Nanobody design against a response regulator from Actinomycetes

The target is a two-component system response regulator from Actinomycetes, possibly just one domain of it: MIRVLLADDEAMIRAGVAAILSADDDIEVVSEAGDGREAVEQARRTRPDVALVDIRMPRLGGLAAVEEIRGLLPGTGVIMLTTLRRGRLHRARPRR

The starting binder is a nanobody (VHH): EVQLVESGGGLVQAGGSLRLSCVASGITLSDSLNAWYRQPPGNERDWVATIFGDLTAYADSVKGRFTVSRDNAKNTLYLQMNSLEPEDTATYYCWDFADQIWGQGTLVTVSS

This is the structural model for those sequences.
């Protein structure tokens, strides 16, 4: 089970992504965020395997959120939403 | 030039069917996450359906009535809409997540 944080500031876009991710039995969306600050907070709280982040978010922007999450959670894979392709979430899971 | 162009909208009676098309140019849809959204008159744009490889997902309001599909040879996204209801009246947009672009929209009007 790949645990995913989904961060995108547009609720309608986030709904579509969350729905399609949940259609994959190996994926669970464990938290969602509407801005970069919330993304960092949810990442700390839920410690996902992958953070899927839109760089165009307001407030703490997507790039800044990515940098913070990578610093706080080196075991979490971070993927920009614009680069998402079928199967990438499975490959992005960090190995130990 | 990257473009998405929707077509197939029109006036249809309740219970009828329409097939919408979204032709992409400048990008390849087959590896991308693509979706249909709709904007009813005077309302916000709502998610309708998403396709991602062999996976599809639908909003509850359209499940069992709408089908999203893709023709890779034509680089075209489709939305088959059956059993149309007046509340399906909206401008329908396709969306490509990789390039973060919308099409121009195609109007669907469902009369009672």
């Amino acid at each position: 089970m790949i645990r995913v944080l989904l961060a995108d500031d547009e609720a309608m876009i986030r709904a579509g992504v969350a729905a399609i991710l949940s259609a994959d039995d190996d994926i669970e969306v464990v938290s969602e965020a509407g801005d970069g600050r919330e993304a960092v907070e949810q990442a700390r709280r839920t410690r996902p395997d992958v953070a899927l982040v839109d760089i165009r978010m307001p407030r703490l922007g997507g790039l800044a959120a990515v940098e913070e999450i990578r610093g706080l959670l080196p075991g979490t894979g971070v993927i920009m939403l614009t680069t998402l392709r079928r199967g990438r979430l499975h490959r992005a899971r960090p190995r130990r | 030039e990257v473009q998405l162009v929707e077509s197939g909208g029109g006036l249809v009676q309740a219970g009828g069917s329409l097939r919408l098309s979204c032709v992409a140019s400048g990008i390849t849809l087959s590896d991308s996450l693509n979706a249909w959204y709709r904007q009813p008159p005077g309302n916000e744009r709502d998610w309708v359906a998403t396709i991602f490889g062999d996976l599809t997902a639908y909003a509850d309001s359209v499940k069992g009535r709408f089908t999203v599909s893709r023709d890779n040879a034509k680089n075209t996204l489709y939305l088959q809409m059956n059993s149309l209801e007046p509340e399906d009246t909206a401008t329908y947009y396709c969306w490509d997540f990789a390039d973060q672009i919308w099409g121009q929209g195609t109007l669907v009007t469902v009369s009672s």

The site centres on a largely nonpolar helical surface that includes target Met12, Ile13, Val17 and Ile20. Nearby lie target Leu81, Thr82 and a loop carrying Leu84, Arg85 and Arg86. The nanobody meets this surface with its framework as well as its three CDR loops.

All structures and effects on binding described here come from computational prediction, not from experiment. Numbering is sequential along each chain and follows no antibody scheme. Each step edits the incumbent, the best design so far, and is judged against it.

What do p.Leu33Thr in CDR1 and p.Leu55Val in CDR2 do together? Predicted binding is much weaker, and the starting design stays. Binder Leu33 rests on target Ile20, while binder Leu55 spans target Ile20, Ala23, Asp24 and Arg86. The variant cannot be placed reliably on the target. Shorter side chains may leave Ile20 poorly covered, but neither edit can be blamed alone.

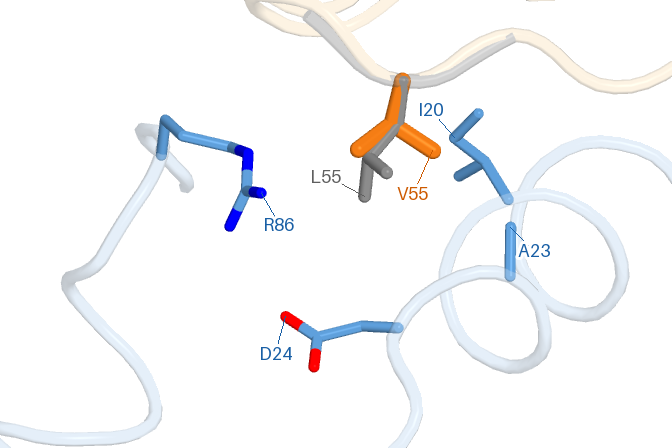
The p.Leu55Val edit is overlaid on the incumbent's pose, with the old side chain gray, the new one orange, and target Ile20, Ala23, Asp24 and Arg86 blue. Here and below, any dashes link polar atoms that lie close in one sampled model; the text counts only contacts that most of the models share.

How does p.Trp95Met in CDR3 fare? Predicted binding is about the same, so the edit is not kept. Methionine touches target Ile13 just as tryptophan does, and binder Gln100 picks up a contact with target Arg56. An aromatic ring seems dispensable at position 95 in this setting.

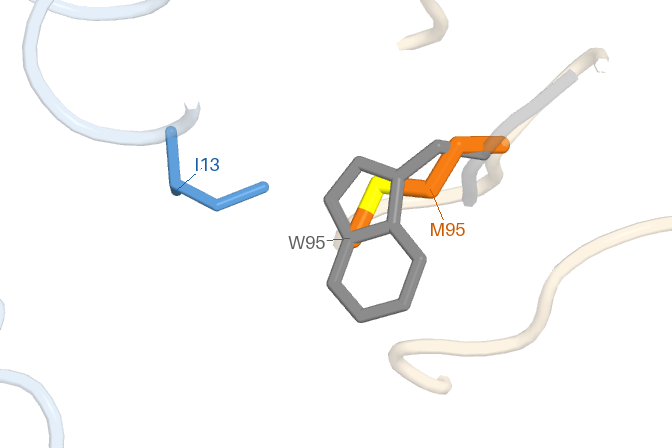
The p.Trp95Met edit is shown beside target Ile13.

What comes of p.Thr56Phe in CDR2? It leaves predicted binding essentially unchanged, and the incumbent holds. Both side chains only graze target Ile20 and Ala23. Added hydrophobic bulk probably earns little where it is not buried.

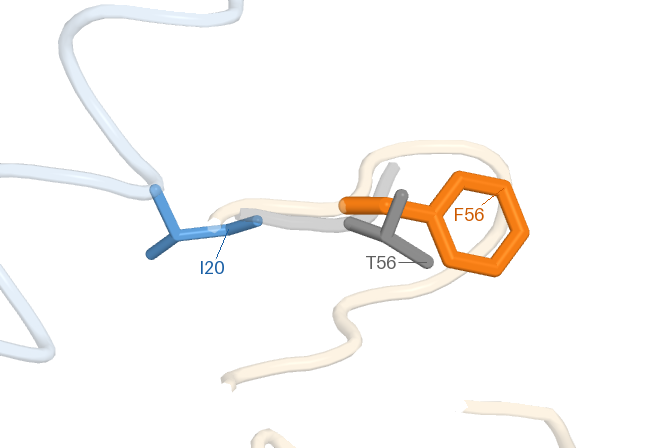
The p.Thr56Phe edit is shown near target Ile20.

What about p.Phe52Pro with p.Asp54Trp, both in CDR2? This step makes predicted binding far weaker and is discarded. Binder Phe52 lies against target Ile20, Leu84, Arg85 and Arg86, and binder Asp54 forms a salt bridge with that last arginine. No trustworthy pose emerges for the variant. Proline could distort the backbone and tryptophan cannot supply the negative charge, so either or both may be responsible.

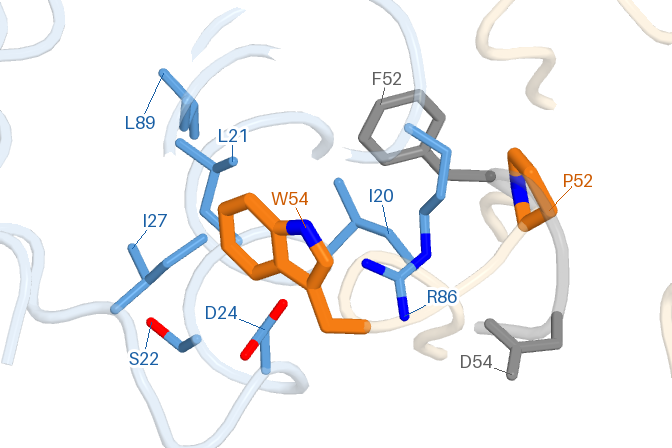
The p.Phe52Pro and p.Asp54Trp edits are overlaid on the incumbent's pose, near target residues including Ile20, Asp24 and Arg86.

How does the design respond to p.Phe52Tyr plus p.Phe97Lys in CDR3? Much weaker binding is predicted, and neither edit is kept. Tyrosine adds a hydroxyl to the ring between target Ile20 and the arginine-bearing loop. Lysine puts a charge where binder Phe97 meets nonpolar target Ile13, Val17 and Leu81. Burying polar groups may be costly, though the variant's position is too uncertain to show new contacts.

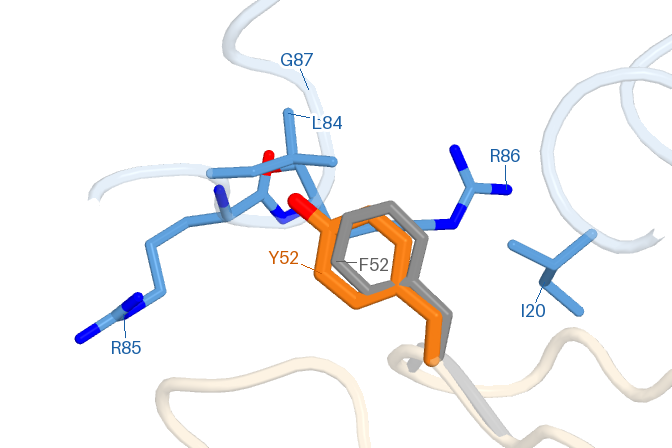
The p.Phe52Tyr edit is overlaid on the incumbent's pose, with target Ile20 and Leu84 through Gly87.

What happens with p.Leu33Ile and the CDR3 edit p.Ala98Asn? Predicted binding stays roughly level, and the starting design remains. Binder Leu33 presses on target Ile20, whereas isoleucine merely brushes Ile20 and Leu84. At binder position 98, both alanine and asparagine hardly reach target Thr82 and Arg85. The edits could each be neutral or could offset one another.

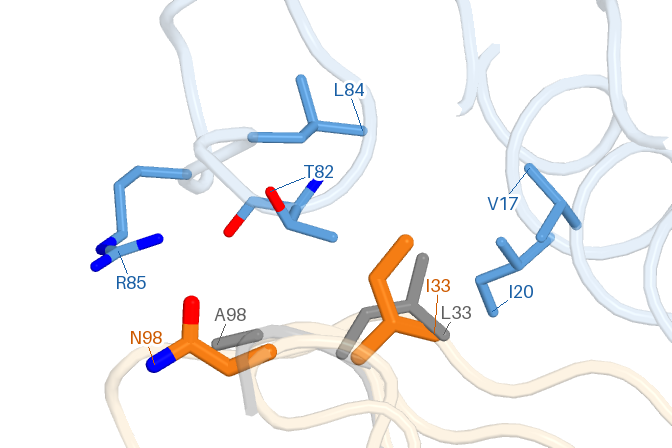
The p.Leu33Ile and p.Ala98Asn edits are shown with target Val17, Ile20, Thr82, Leu84 and Arg85.

What does p.Phe52Met do? Predicted binding is stronger, and this variant becomes the incumbent. Methionine keeps the ring's contacts with target Ile20, Leu84, Arg85 and Arg86, and binder Leu33 now also reaches target Leu84. A slimmer, flexible nonpolar chain may let the surfaces settle closer together.

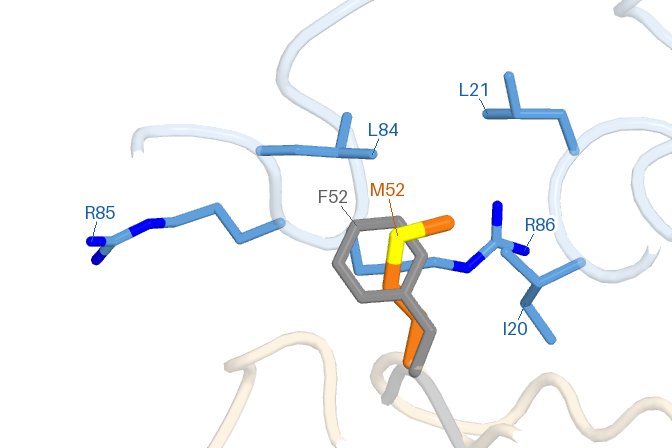
The p.Phe52Met edit is shown among target Ile20, Leu21, Leu84, Arg85 and Arg86.

How do p.Trp95Phe and p.Gln100Trp in CDR3 fare together? They give stronger predicted binding, and both are carried forward. Binder position 95 stays on target Ile13. In the outgoing incumbent, Gln100 touches target Thr82 and hydrogen-bonds to target Asp54. Tryptophan gives up that bond but lies across target Ile13, Asp54, Arg56, Leu81 and Thr82. This broad coverage is a plausible source of the gain, although the step does not separate the edits.

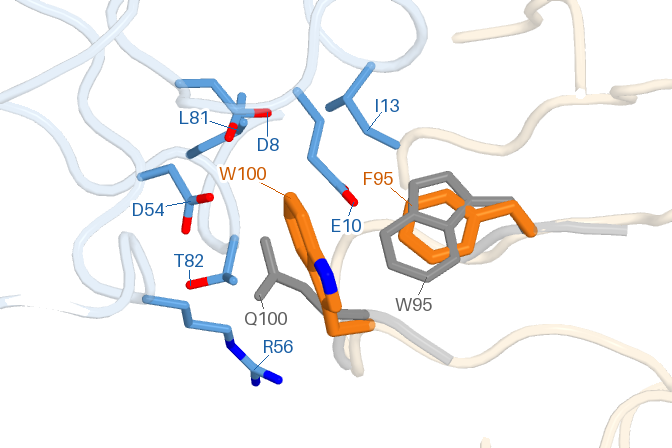
The p.Gln100Trp and p.Trp95Phe edits are shown with target residues including Ile13, Asp54, Arg56, Leu81 and Thr82.

What follows from p.Asp31Gln in CDR1 combined with p.Phe95Trp? Predicted binding becomes much weaker, so the incumbent stands. Binder Asp31 skims target Arg85 and Arg86, and glutamine skims only Arg85. Binder position 95 still meets target Ile13, but binder Leu33 loses its contact with target Ile20. Tryptophan served at 95 earlier, so it may fit less well alongside Trp100. Removing a negative charge near the arginines could also matter.

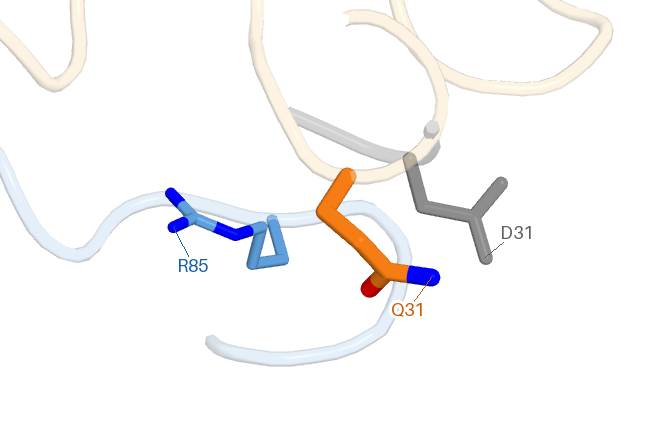
The p.Asp31Gln edit is shown beside target Arg85.

What is the effect of p.Ala98Phe? The prediction is for far weaker binding, and the edit is dropped. Binder Ala98 only just reaches target Thr82, and the variant has no dependable pose. Since asparagine was tolerated here in an earlier pair of edits, the larger ring may simply lack room.

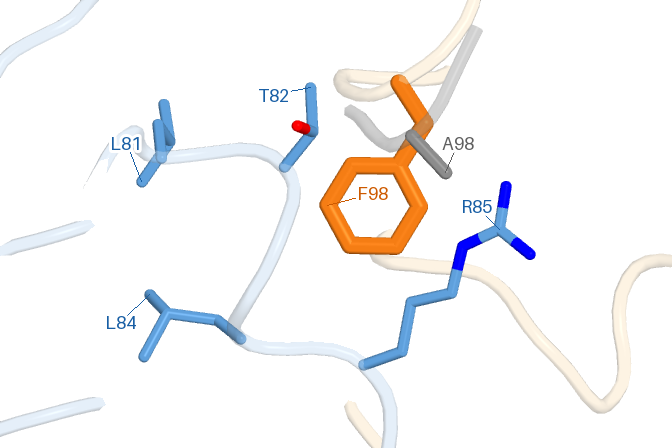
The p.Ala98Phe edit is shown with target Leu81, Thr82, Leu84 and Arg85.

Where does p.Met52Trp lead? Predicted binding is weaker, and methionine stays. Tryptophan retains methionine's partners and adds target Leu21, Ile27 and Leu89, while binder Asp31 gains packing and a backbone hydrogen bond with target Arg85. These contacts do not explain the loss. Touching more of the target need not mean fitting it better.

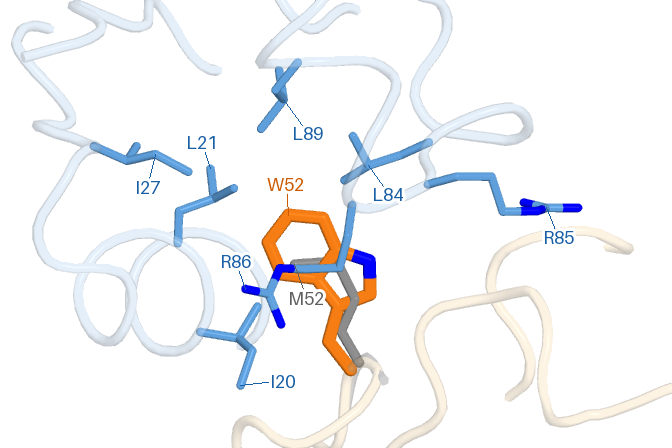
The p.Met52Trp edit is shown among target Ile20, Leu21, Ile27, Leu84, Arg85, Arg86 and Leu89.

What does p.Leu33Ile do on its own? It yields weaker predicted binding and is not kept. Leucine bridges target Ile20 and Leu84, but isoleucine, which branches closer to the backbone, holds only Leu84. Reduced cover on Ile20 may be the cost. The earlier neutral step also loosened that contact, however, so the penalty seems to depend on the rest of the binder.

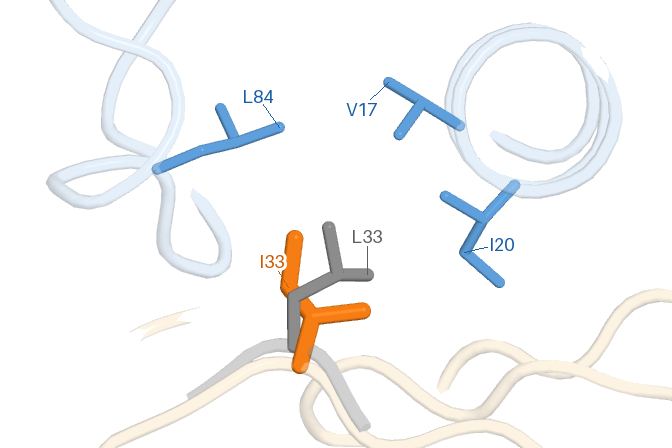
The p.Leu33Ile edit is shown with target Val17, Ile20 and Leu84.

And how does p.Phe97Lys fare alone? Predicted binding is far weaker, leaving the incumbent in place. Binder Phe97 now sits on target Ile13 and Val17, and the lysine variant cannot be positioned with confidence. The charge probably suits this oily patch badly, which may also have contributed when the edit was paired with p.Phe52Tyr.

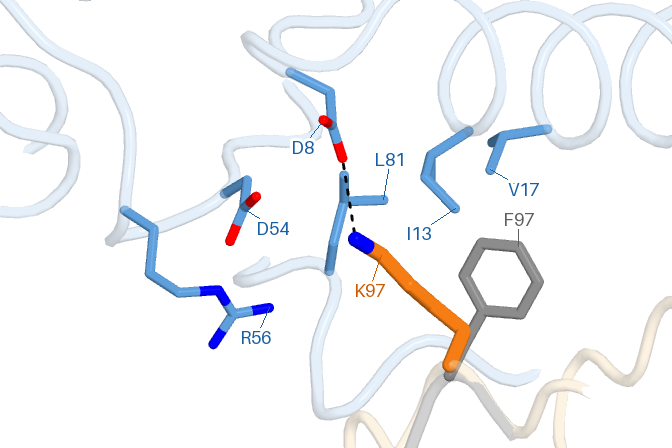
The p.Phe97Lys edit is shown with target Asp8, Ile13, Val17, Asp54, Arg56 and Leu81.

What about p.Leu33Phe together with p.Ala57Phe in CDR2? The pair makes predicted binding much weaker and is set aside. Binder Leu33 contacts target Ile20 and Leu84, and binder Ala57 lies against target Ala19 and Ile20. With no reliable pose for the variant, crowding against the helix by either ring is only an inference.

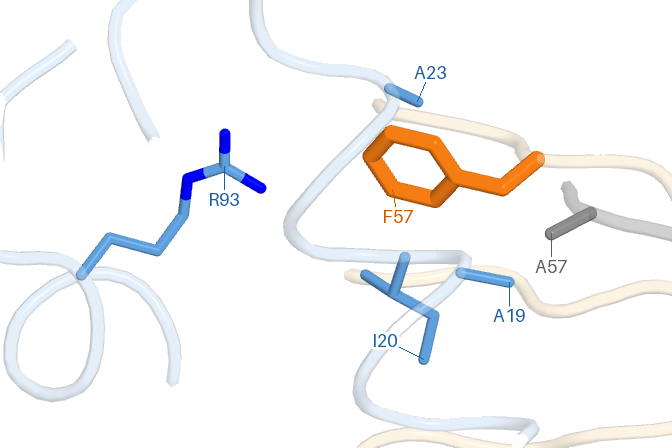
The p.Ala57Phe edit is shown with target Ala19, Ile20, Ala23 and Arg93.

What happens with p.Phe97Leu? Stronger binding is predicted, and the edit joins the incumbent. Binder position 97 trades target Ile13 and Val17 for Leu81 and Leu84, while binder Leu33 takes up the contact with Val17. Leucine keeps the position nonpolar, and its smaller size may allow neighbouring side chains to pack more comfortably.

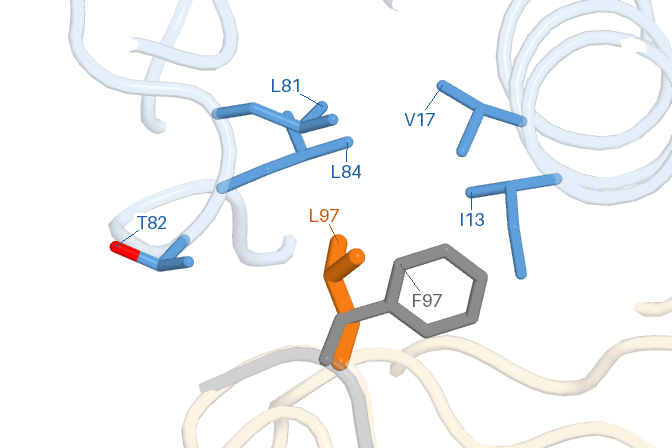
The p.Phe97Leu edit is shown among target Ile13, Val17, Leu81, Thr82 and Leu84.

How does p.Met52Trp fare with binder Leu97 in place? Predicted binding is again weaker, and methionine is retained. Tryptophan adds target Leu21 to methionine's contacts, but binder Trp47 loses touch with target Ala15. Both tests of this edit suggest that its large, rigid ring is awkward to accommodate here.

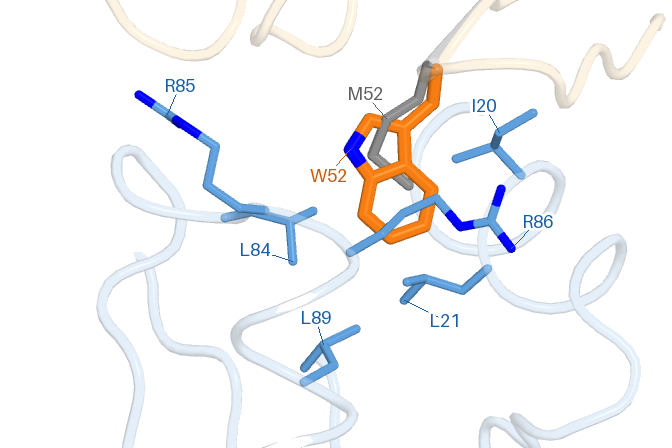
The p.Met52Trp edit is shown with target Ile20, Leu21, Leu84, Arg85, Arg86 and Leu89.

The best design overall carries p.Phe52Met, p.Trp95Phe, p.Phe97Leu and p.Gln100Trp, and its predicted binding is much stronger than that of the start, with a confidently modelled interface: EVQLVESGGGLVQAGGSLRLSCVASGITLSDSLNAWYRQPPGNERDWVATIMGDLTAYADSVKGRFTVSRDNAKNTLYLQMNSLEPEDTATYYCFDLADWIWGQGTLVTVSS

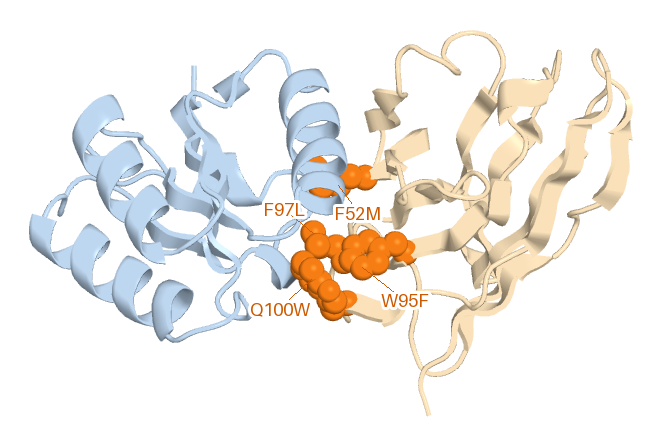
The whole final complex shows the target in pale blue, the binder in pale orange and the side chains that differ from the start as orange spheres.

For this target, the predictions favor nonpolar side chains of well-matched size. Around target Ile20 and the nearby loop, they prefer leucine at binder position 33 and flexible methionine at 52. Toward target Ile13, Leu81 and Thr82, they favor leucine at 97 and a broad tryptophan at 100, paired with phenylalanine at 95.

The favored design also keeps binder Leu55 and small Ala57 against the helix, and binder Asp54 paired with target Arg86, though these were changed only alongside other edits. Binder Tyr37, Arg45, Trp47, Thr50 and Trp102 cover the helix from target Met12 to Ile20 and remain untested. The predictions argue against lysine at binder position 97, tryptophan at 52 and phenylalanine at 98, and against adding bulk merely to make more contacts.